Scientist: The target is the ribosome assembly RNA-binding protein YhbY: MSSLSPKEKRRLADSVQQEAPHVHVGKRGLCSEVLDEIDRQLEAREVIKVRILKSALQVENCDRKTLAKKLAEAVGAEILDIRGLTAVLYRKRRLYKR

The starting antibody Fv, numbered sequentially along each chain, is: VH: QVQLQESGPGLVKPSETLSLTCTVSGGSVSDLVYFWGWIRQPPGKGLEWIGSIRSGSKGNYNPSLKSRVTISVDTSKNQFSLKMNSMTAADTAVYYCARAKPPQGSSSGSRHALLFDYWGQGTLVTVSS VL: QSALTQPPSVSGAPGQRVAISCTGSSANIGDGSAVHWYQQLPRTAPKLLIYGNDKRASGVPDRFSGSQSGTSASLVITGLQPEDEADYFCQSYDYRLRAHVFGTGTKVTVL

Co-folded model of the target and the binder:
């Protein structure tokens, strides 16, 4: 297995740039329900846009980049882009279900 | 830093329920990055995954065992546990608890292949009359 | 039949190279599931050695390396040392079995 190239990462991030966020992380912060939703969306779409609300940063007492990294780590996803309060996450599905 | 310690009975009678506890120190079972798992090894044989759980979520179980197995987390004691019903002689093994997480990066695929980075020392469970 | 098959044993003299194969199928390694490797010293718990096919866990010497191709994986030990005498297990995920699966295990003997 090989990592995505920088060009492939940009293409994937751009593919969801105009879409509404697929997941919001709000006042419940980093919780099992949010992680389960992110996992489900990644399995359905491979590339998702996650909106991190300021309330999530307050509850977690960390900055947006730190929270995005924790979310990605918890679901085994790669961060393709972080802009403002939005993170684009990627996780390749199993080849069988692709 | 993170340490895992199994505890529970070493002898179980056939048809009875095994109950094991894993005590976590140097880390938190509430850390949602991690899964908490049970793996067993019959004497002189290979390793078998029993199941794993993220705090606050449903457990994931080996389908070959799923009707008999429950894994749960006790955040107040910083522990997680294994219950396995209807024990038979074939269930005699060393039982390990372990911490797990998904591998990182786009090349790792889905999170299905958890890596198990810290293990307890193991506890022998013998099923005998 | 095991989902991941390894040779029962391999041996080498100190300083030599040994390789351990892990043969899977399209249901596991061939599906793109990552392969991890564990070292089990006598009478101890397994210890994570290699993860994500080719990444060394913390503290693991660079004489250990892993690779994956097609439906198989390999662990290579160069510069074999006496302390490398142990059992080695590969591990992945099998979507047909819906389980994490471990290889049959390989005993490495240092001559």
């Amino acid at each position: 297995m090989s990592s995505l190239s920088p060009k492939e990462k940009r293409r994937l991030a751009d593919s969801v740039q105009q879409e509404a966020p697929h997941v919001h992380v709000g006042k419940r912060g980093l919780c099992s329900e949010v992680l389960d939703e992110i996992d489900r969306q990644l399995e359905a779409r491979e590339v998702i846009k996650v909106r991190i609300l300021k309330s999530a940063l307050q509850v977690e007492n960390c900055d947006r980049k730190t929270l995005a990294k924790k979310l990605a780590e918890a679901v085994g996803a790669e961060i393709l882009d972080i802009r403002g309060l939005t993170a684009v996450l990627y996780r390749k599905r199993r080849l069988y279900k692709r | 830093q993170v340490q895992l310690q199994e505890s529970g009975p070493g002898l179980v009678k056939p048809s009875e329920t095994l109950s094991l506890t894993c005590t976590v120190s140097g880390g938190s079972v509430s850390d949602l990055v991690y899964f908490w798992g049970w793996i067993r090894q019959p004497p002189g044989k290979g390793l078998e995954w029993i199941g794993s759980i993220r705090s606050g979520s449903k457990g994931n179980y080996n389908p070959s065992l799923k009707s008999r197995v429950t894994i749960s987390v006790d955040t107040s004691k910083n522990q997680f546990s294994l219950k396995m019903n209807s024990m038979t002689a074939a269930d005699t093994a060393v039982y390990y608890c372990a911490r797990a997480k998904p591998p990182q990066g786009s090349s790792s695929g889905s999170r299905h292949a958890l890596l198990f980075d810290y293990w307890g020392q193991g506890t022998l469970v013998t099923v005998s009359s | 039949q095991s989902a991941l098959t390894q040779p029962p044993s391999v041996s080498g003299a100190p300083g030599q190279r040994v390789a351990i194969s892990c043969t899977g199928s399209s249901a596991n390694i061939g599906d793109g599931s990552a392969v991890h490797w564990y070292q089990q010293l006598p009478r101890t718990a397994p210890k994570l050695l290699i993860y994500g096919n080719d990444k060394r866990a913390s503290g693991v010497p660079d004489r250990f390396s892993g690779s994956q191709s097609g439906t198989s994986a390999s662990l290579v030990i160069t510069g074999l040392q006496p302390e490398d005498e142990a059992d080695y297990f590969c591990q992945s995920y099998d979507y047909r079995l819906r389980a994490h699966v471990f290889g049959t295990g390989t005993k490495v003997t240092v001559l």

All structures and binding outcomes here are computational estimates, and none has been measured.

What happens in the first round, with LC D31Y, S33G and N53V?

Colleague: Computed binding is essentially unchanged, so the start remains the working design. LC Asp31 hydrogen-bonds to the backbone of target Leu95 and Tyr96. Tyrosine bonds to target Arg94 instead and lies against Tyr96, perhaps an even trade. The other mutated positions have little contact before or after.

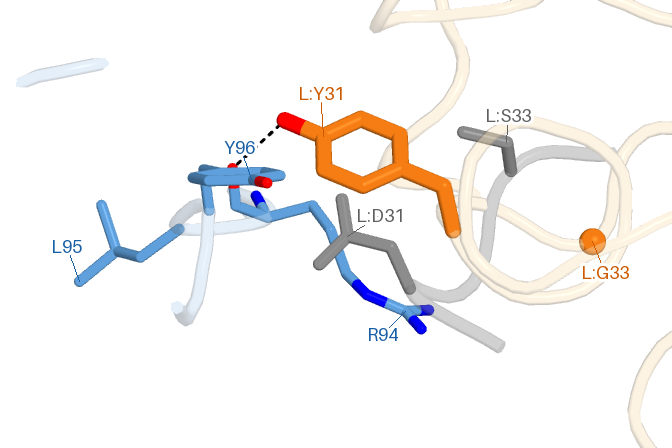
LC D31Y and S33G near target Arg94, Leu95 and Tyr96, with old side chains gray, new ones orange and target residues blue. In every panel, a dashed line is a polar contact in that particular model; some don't hold up in repeat predictions, and the text doesn't count them.

Scientist: What about HC G56H and S110I with LC D31F?

Colleague: The calculation strongly disfavors them and yields no reliable complex. HC Gly56, in CDR-H2, has a backbone hydrogen bond to target Ser32, where histidine may not fit. Phenylalanine also lacks LC Asp31's side-chain hydrogen bonding, but the cause remains open.

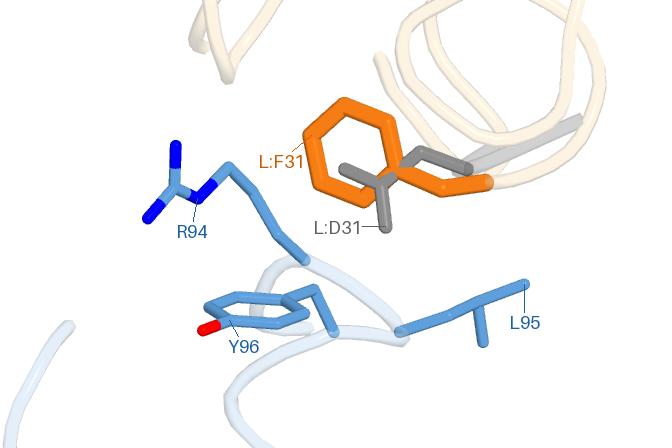
LC D31F laid onto the earlier design's pose, beside target Arg94, Leu95 and Tyr96.

Scientist: And HC G109P with LC D31N?

Colleague: The predicted effect is positive, and this becomes the working design. The pose shifts: HC Pro109 rests against target Glu43, while LC Asn31 only grazes target residues 94 to 97. In CDR-H3, Gly105 and Ser106 gain backbone hydrogen bonds to target Gly76, and Ser107 to target Arg94. Proline may stiffen the loop usefully, though neither mutation is tested alone.

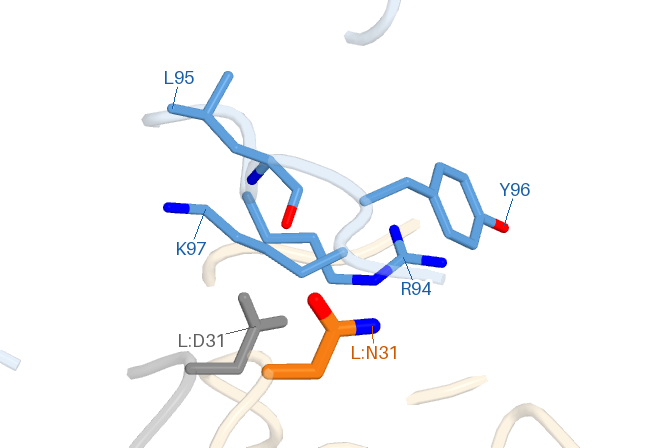
LC D31N beside target Arg94, Leu95, Tyr96 and Lys97.

Scientist: How do HC L32F, Y34D and S110Q fare?

Colleague: They rank much worse, with no dependable pose to inspect. In the working design, HC Leu32 in CDR-H1 nestles against target Cys31 and Leu35, and HC Ser110 now hydrogen-bonds to target Asp39 and touches Val75. Larger residues could crowd either site, and replacing HC Tyr34, which has no lasting target contact, might unsettle the antibody itself.

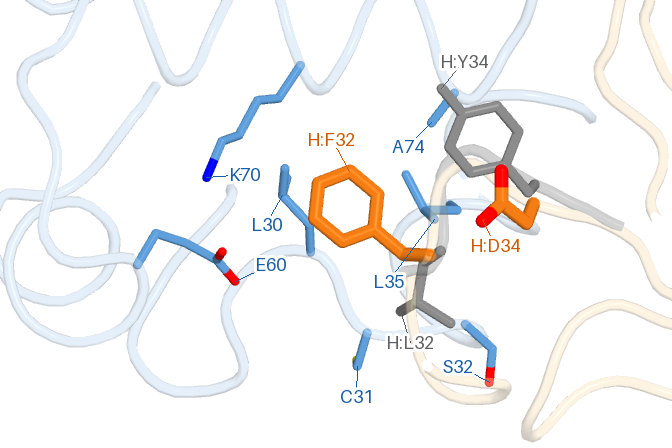
HC L32F and Y34D, with target residues including Cys31, Ser32 and Leu35.

Scientist: Next, HC S55D and L115Y with LC R98D?

Colleague: Computed binding goes up, and all three are carried forward. The contacts explain little. HC position 55 skims target Ser32 either way, and the others make no persistent contact. HC Lys101 does gain packing against target Glu73, so the benefit may be indirect.

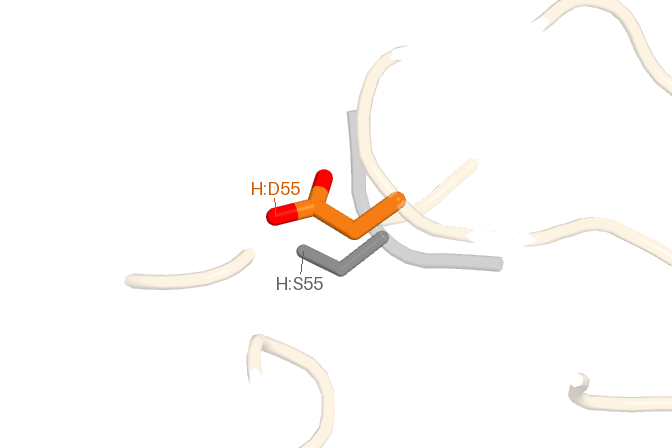
HC S55D, with no target residue close enough to draw.

Scientist: What do HC R111K and A113L do alongside LC S33A?

Colleague: They are predicted to impair binding severely. None of these positions holds onto the target before or after, so the reason is unclear. Elsewhere, LC Tyr95 moves from target Arg94 to Tyr96, suggesting a disturbed loop arrangement.

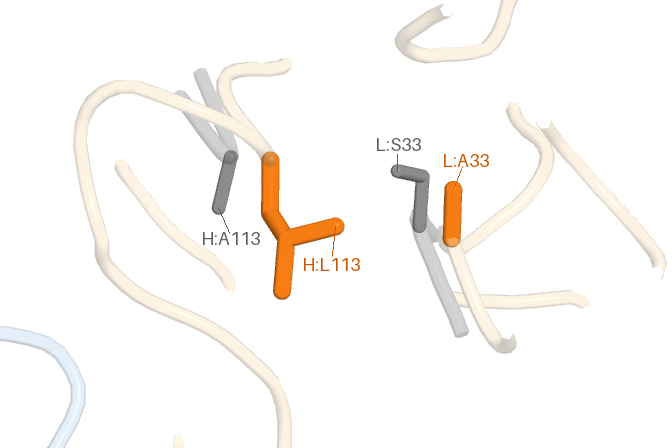
LC S33A and HC A113L, with no target residue within drawing range.

Scientist: And HC K101Q with S108E?

Colleague: The pair ranks worse. HC Lys101, in CDR-H3, forms a salt bridge with Glu73 on a target helix, whereas neutral glutamine hardly reaches it. HC Glu108 keeps serine's backbone bond to target Arg91. The lost charge pair is a plausible cause, although the added glutamate could contribute.

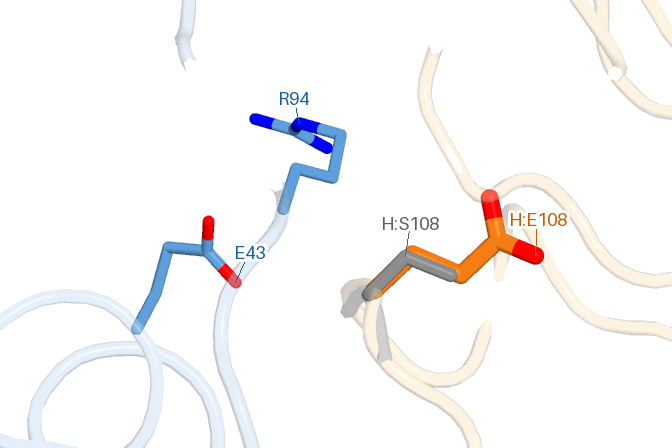
HC S108E near target Glu43 and Arg94.

Scientist: What comes of HC L32W and P109H?

Colleague: Computed binding drops sharply. HC Trp32 gives up leucine's contact with target Cys31 but spreads across Leu30, Leu35, Leu67, Lys70, Leu71 and Ala74, and hydrogen-bonds to Glu60. HC His109 sits against target Asp39 instead of Glu43. The broader contact does not rescue the pair, perhaps because tryptophan strains the fit or the loop needs proline's rigidity.

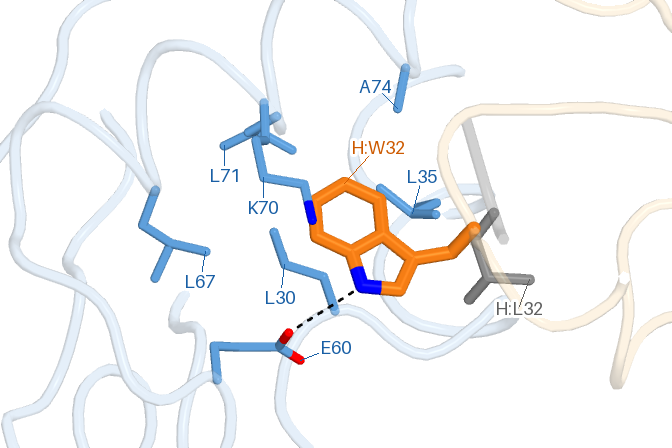
HC L32W among target Leu30, Leu35, Glu60, Leu67, Lys70, Leu71 and Ala74.

Scientist: Suppose HC S108G goes in with HC R111K and LC S33A?

Colleague: The calculation favors this set, making it the working design. HC Gly108 keeps the bond to target Arg91 and adds a backbone hydrogen bond with Lys92, while HC Ser107 switches from target Arg94 to the Arg93 backbone. Glycine's flexibility may let the main chains pair more closely. The other two mutations still make no stable contact. Both also appear in round six, which points to S108G as helpful here and HC A113L as harmful there, without isolating either.

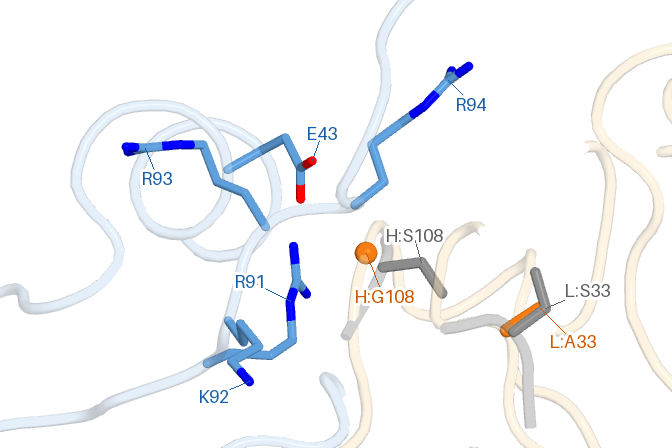
HC S108G and LC S33A, with target Glu43 and Arg91 through Arg94.

Scientist: How about HC S110L with LC N31I and D98P?

Colleague: The predicted effect is strongly negative. HC Leu110 keeps the backbone bond to target Asp39 but loses serine's side-chain bond. In the working design, LC Asn31 hydrogen-bonds to the backbone of target Leu95 and Tyr96, and LC Asp98 forms a salt bridge with target Arg98. Isoleucine offers only packing, and proline loses contact. Each mutation removes a polar interaction, so the cost may be shared.

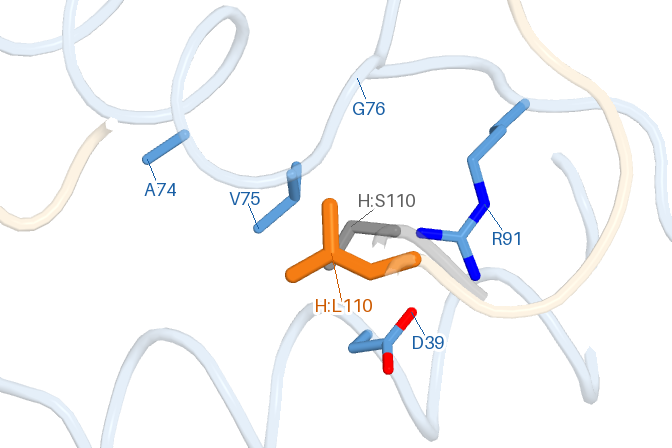
HC S110L beside target Asp39, Val75 and Arg91.

Scientist: And HC S107Y with G108A?

Colleague: Computed binding goes down. HC Tyr107 leans on target Lys92 and bonds to the Arg94 backbone instead of Arg93. HC Ala108 retains the bond to target Arg91 but loses the one to Lys92. Serine and glutamate at 108 also lack that bond, which suggests it depends on glycine.

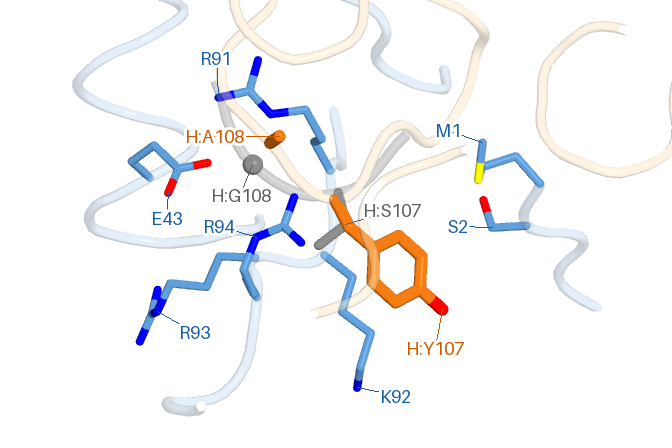
HC S107Y and G108A near target Glu43 and Arg91 through Arg94.

Scientist: What happens with HC G56P, S107D and S110Y?

Colleague: They are heavily disfavored by the calculation. HC Pro56, which has no backbone NH, loses the bond to target Ser32, and HC Asp107 loses the bond to target Arg93. HC Tyr110 hydrogen-bonds to target Asp36 instead of Asp39. HC Leu32 and Arg54 also come away from target Leu35, so the disruption seems to spread.

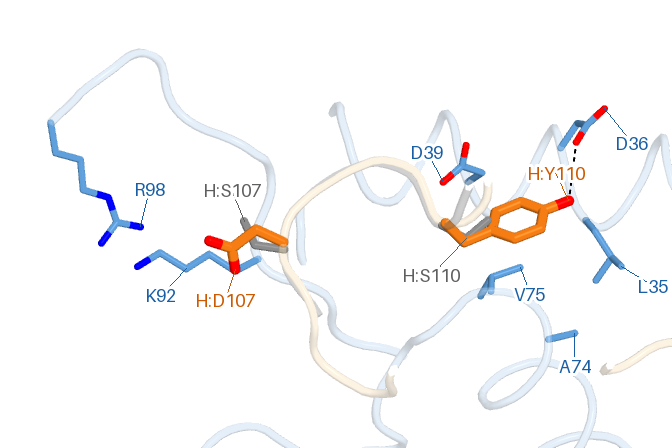
HC S110Y and S107D, with target residues including Asp36, Asp39, Val75 and Lys92.

Scientist: What of HC S57N and S110T with LC Y95W?

Colleague: The predicted effect is about neutral, and the working design stays. HC Thr110 preserves the bonds to target Asp39 and adds others to Arg91 and the Val75 backbone, consistent with a small hydroxyl side chain suiting this site. HC Asn57 bonds to target Asp36, and LC Trp95 contacts target Tyr96 instead of Arg94. Lost hydrogen bonds at HC Gly56, HC Ser107 and LC Asn31 may offset the gains.

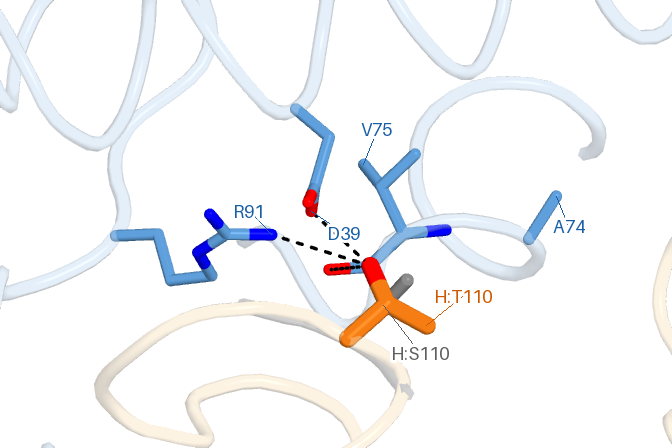
HC S110T beside target Asp39, Ala74, Val75 and Arg91.

Scientist: And HC S57N with S110F?

Colleague: That ranks worse. HC Asn57 again reaches target Asp36, but HC Phe110 presses against target Asp39 with no hydroxyl to offer, and HC Leu32 leaves target Leu35. Comparison with the previous round casts suspicion on phenylalanine, though LC position 95 differs too.

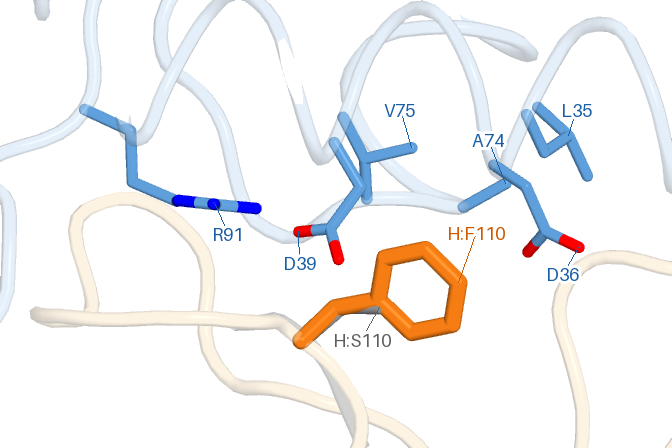
HC S110F near target Leu35, Asp36, Asp39 and Val75.

Scientist: How do HC K101V and P109Y do with LC Y95W?

Colleague: They are predicted to impair binding greatly, and no trustworthy pose emerges. Valine cannot form HC Lys101's salt bridge to target Glu73, and tyrosine replaces the compact proline beside target Glu43. LC Y95W also appears in a neutral round, making the HC mutations likelier causes.

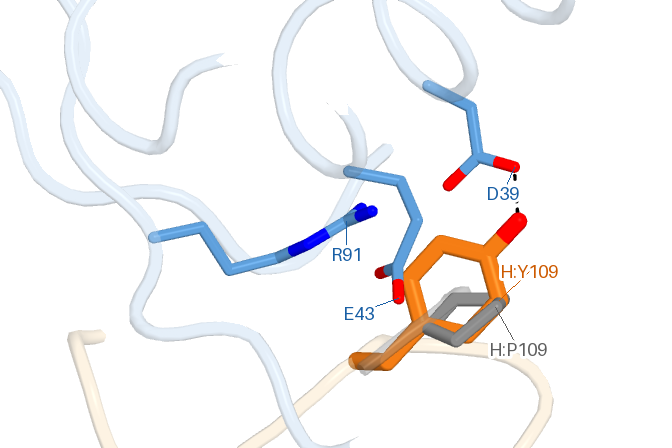
HC P109Y with target Asp39, Glu43 and Arg91.

Scientist: What about HC P109K and LC N31Y?

Colleague: The predicted effect is negative. HC Lys109 touches target Glu43 and bonds to it through its own backbone, but forms no salt bridge. LC Tyr31 trades asparagine's bonds to target Leu95 and Tyr96 for contact with Arg94. Tyrosine there is tolerated in round one, in a different setting, so losing proline may matter more.

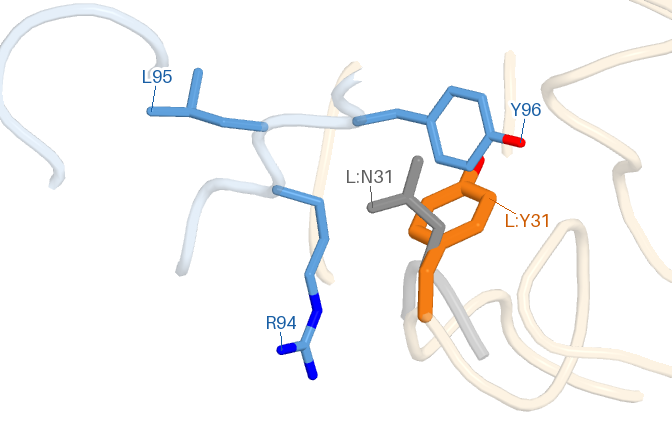
LC N31Y beside target Arg94, Leu95 and Tyr96.

Scientist: Which design comes out best overall?

Colleague: The round nine design, whose computed binding is far better than the start's and whose modelled interface is confident. It carries HC S55D, S108G, G109P, R111K and L115Y, with LC D31N, S33A and R98D.

Its sequence is: VH: QVQLQESGPGLVKPSETLSLTCTVSGGSVSDLVYFWGWIRQPPGKGLEWIGSIRDGSKGNYNPSLKSRVTISVDTSKNQFSLKMNSMTAADTAVYYCARAKPPQGSSGPSKHALYFDYWGQGTLVTVSS VL: QSALTQPPSVSGAPGQRVAISCTGSSANIGNGAAVHWYQQLPRTAPKLLIYGNDKRASGVPDRFSGSQSGTSASLVITGLQPEDEADYFCQSYDYRLDAHVFGTGTKVTVL

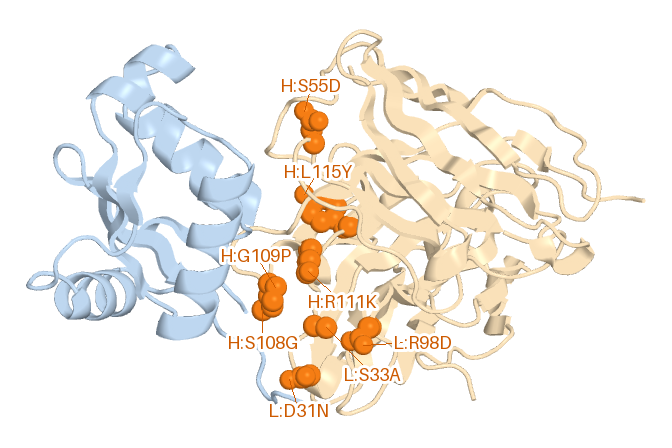
The final complex, with the target pale blue, the binder pale orange and side chains that differ from the start as orange spheres.

Scientist: What does this target want from a binder?

Colleague: The predictions favor a CDR-H3 of small residues from 105 to 110, hydrogen-bonding around target Gly76 and Arg91 to Arg93. That means serine at HC 107, glycine at 108, proline at 109 against target Glu43, and serine or possibly threonine at 110 for target Asp39.

Around that loop, they favor positive HC Lys101 facing target Glu73, moderately sized hydrophobic HC Leu32 at target Cys31 and Leu35, and HC Gly56 beside target Ser32. On the LC, polar Asn31 suits the backbone of target Leu95 and Tyr96, and acidic Asp98 complements target Arg98.

The calculations argue against bulky residues at HC 107 to 110, aromatics at HC 32, and removing HC Gly56 or the charge at HC 101. Since the mutations all come in groups, these preferences are inferences, best supported at HC 109 and 110, where several replacements point the same way.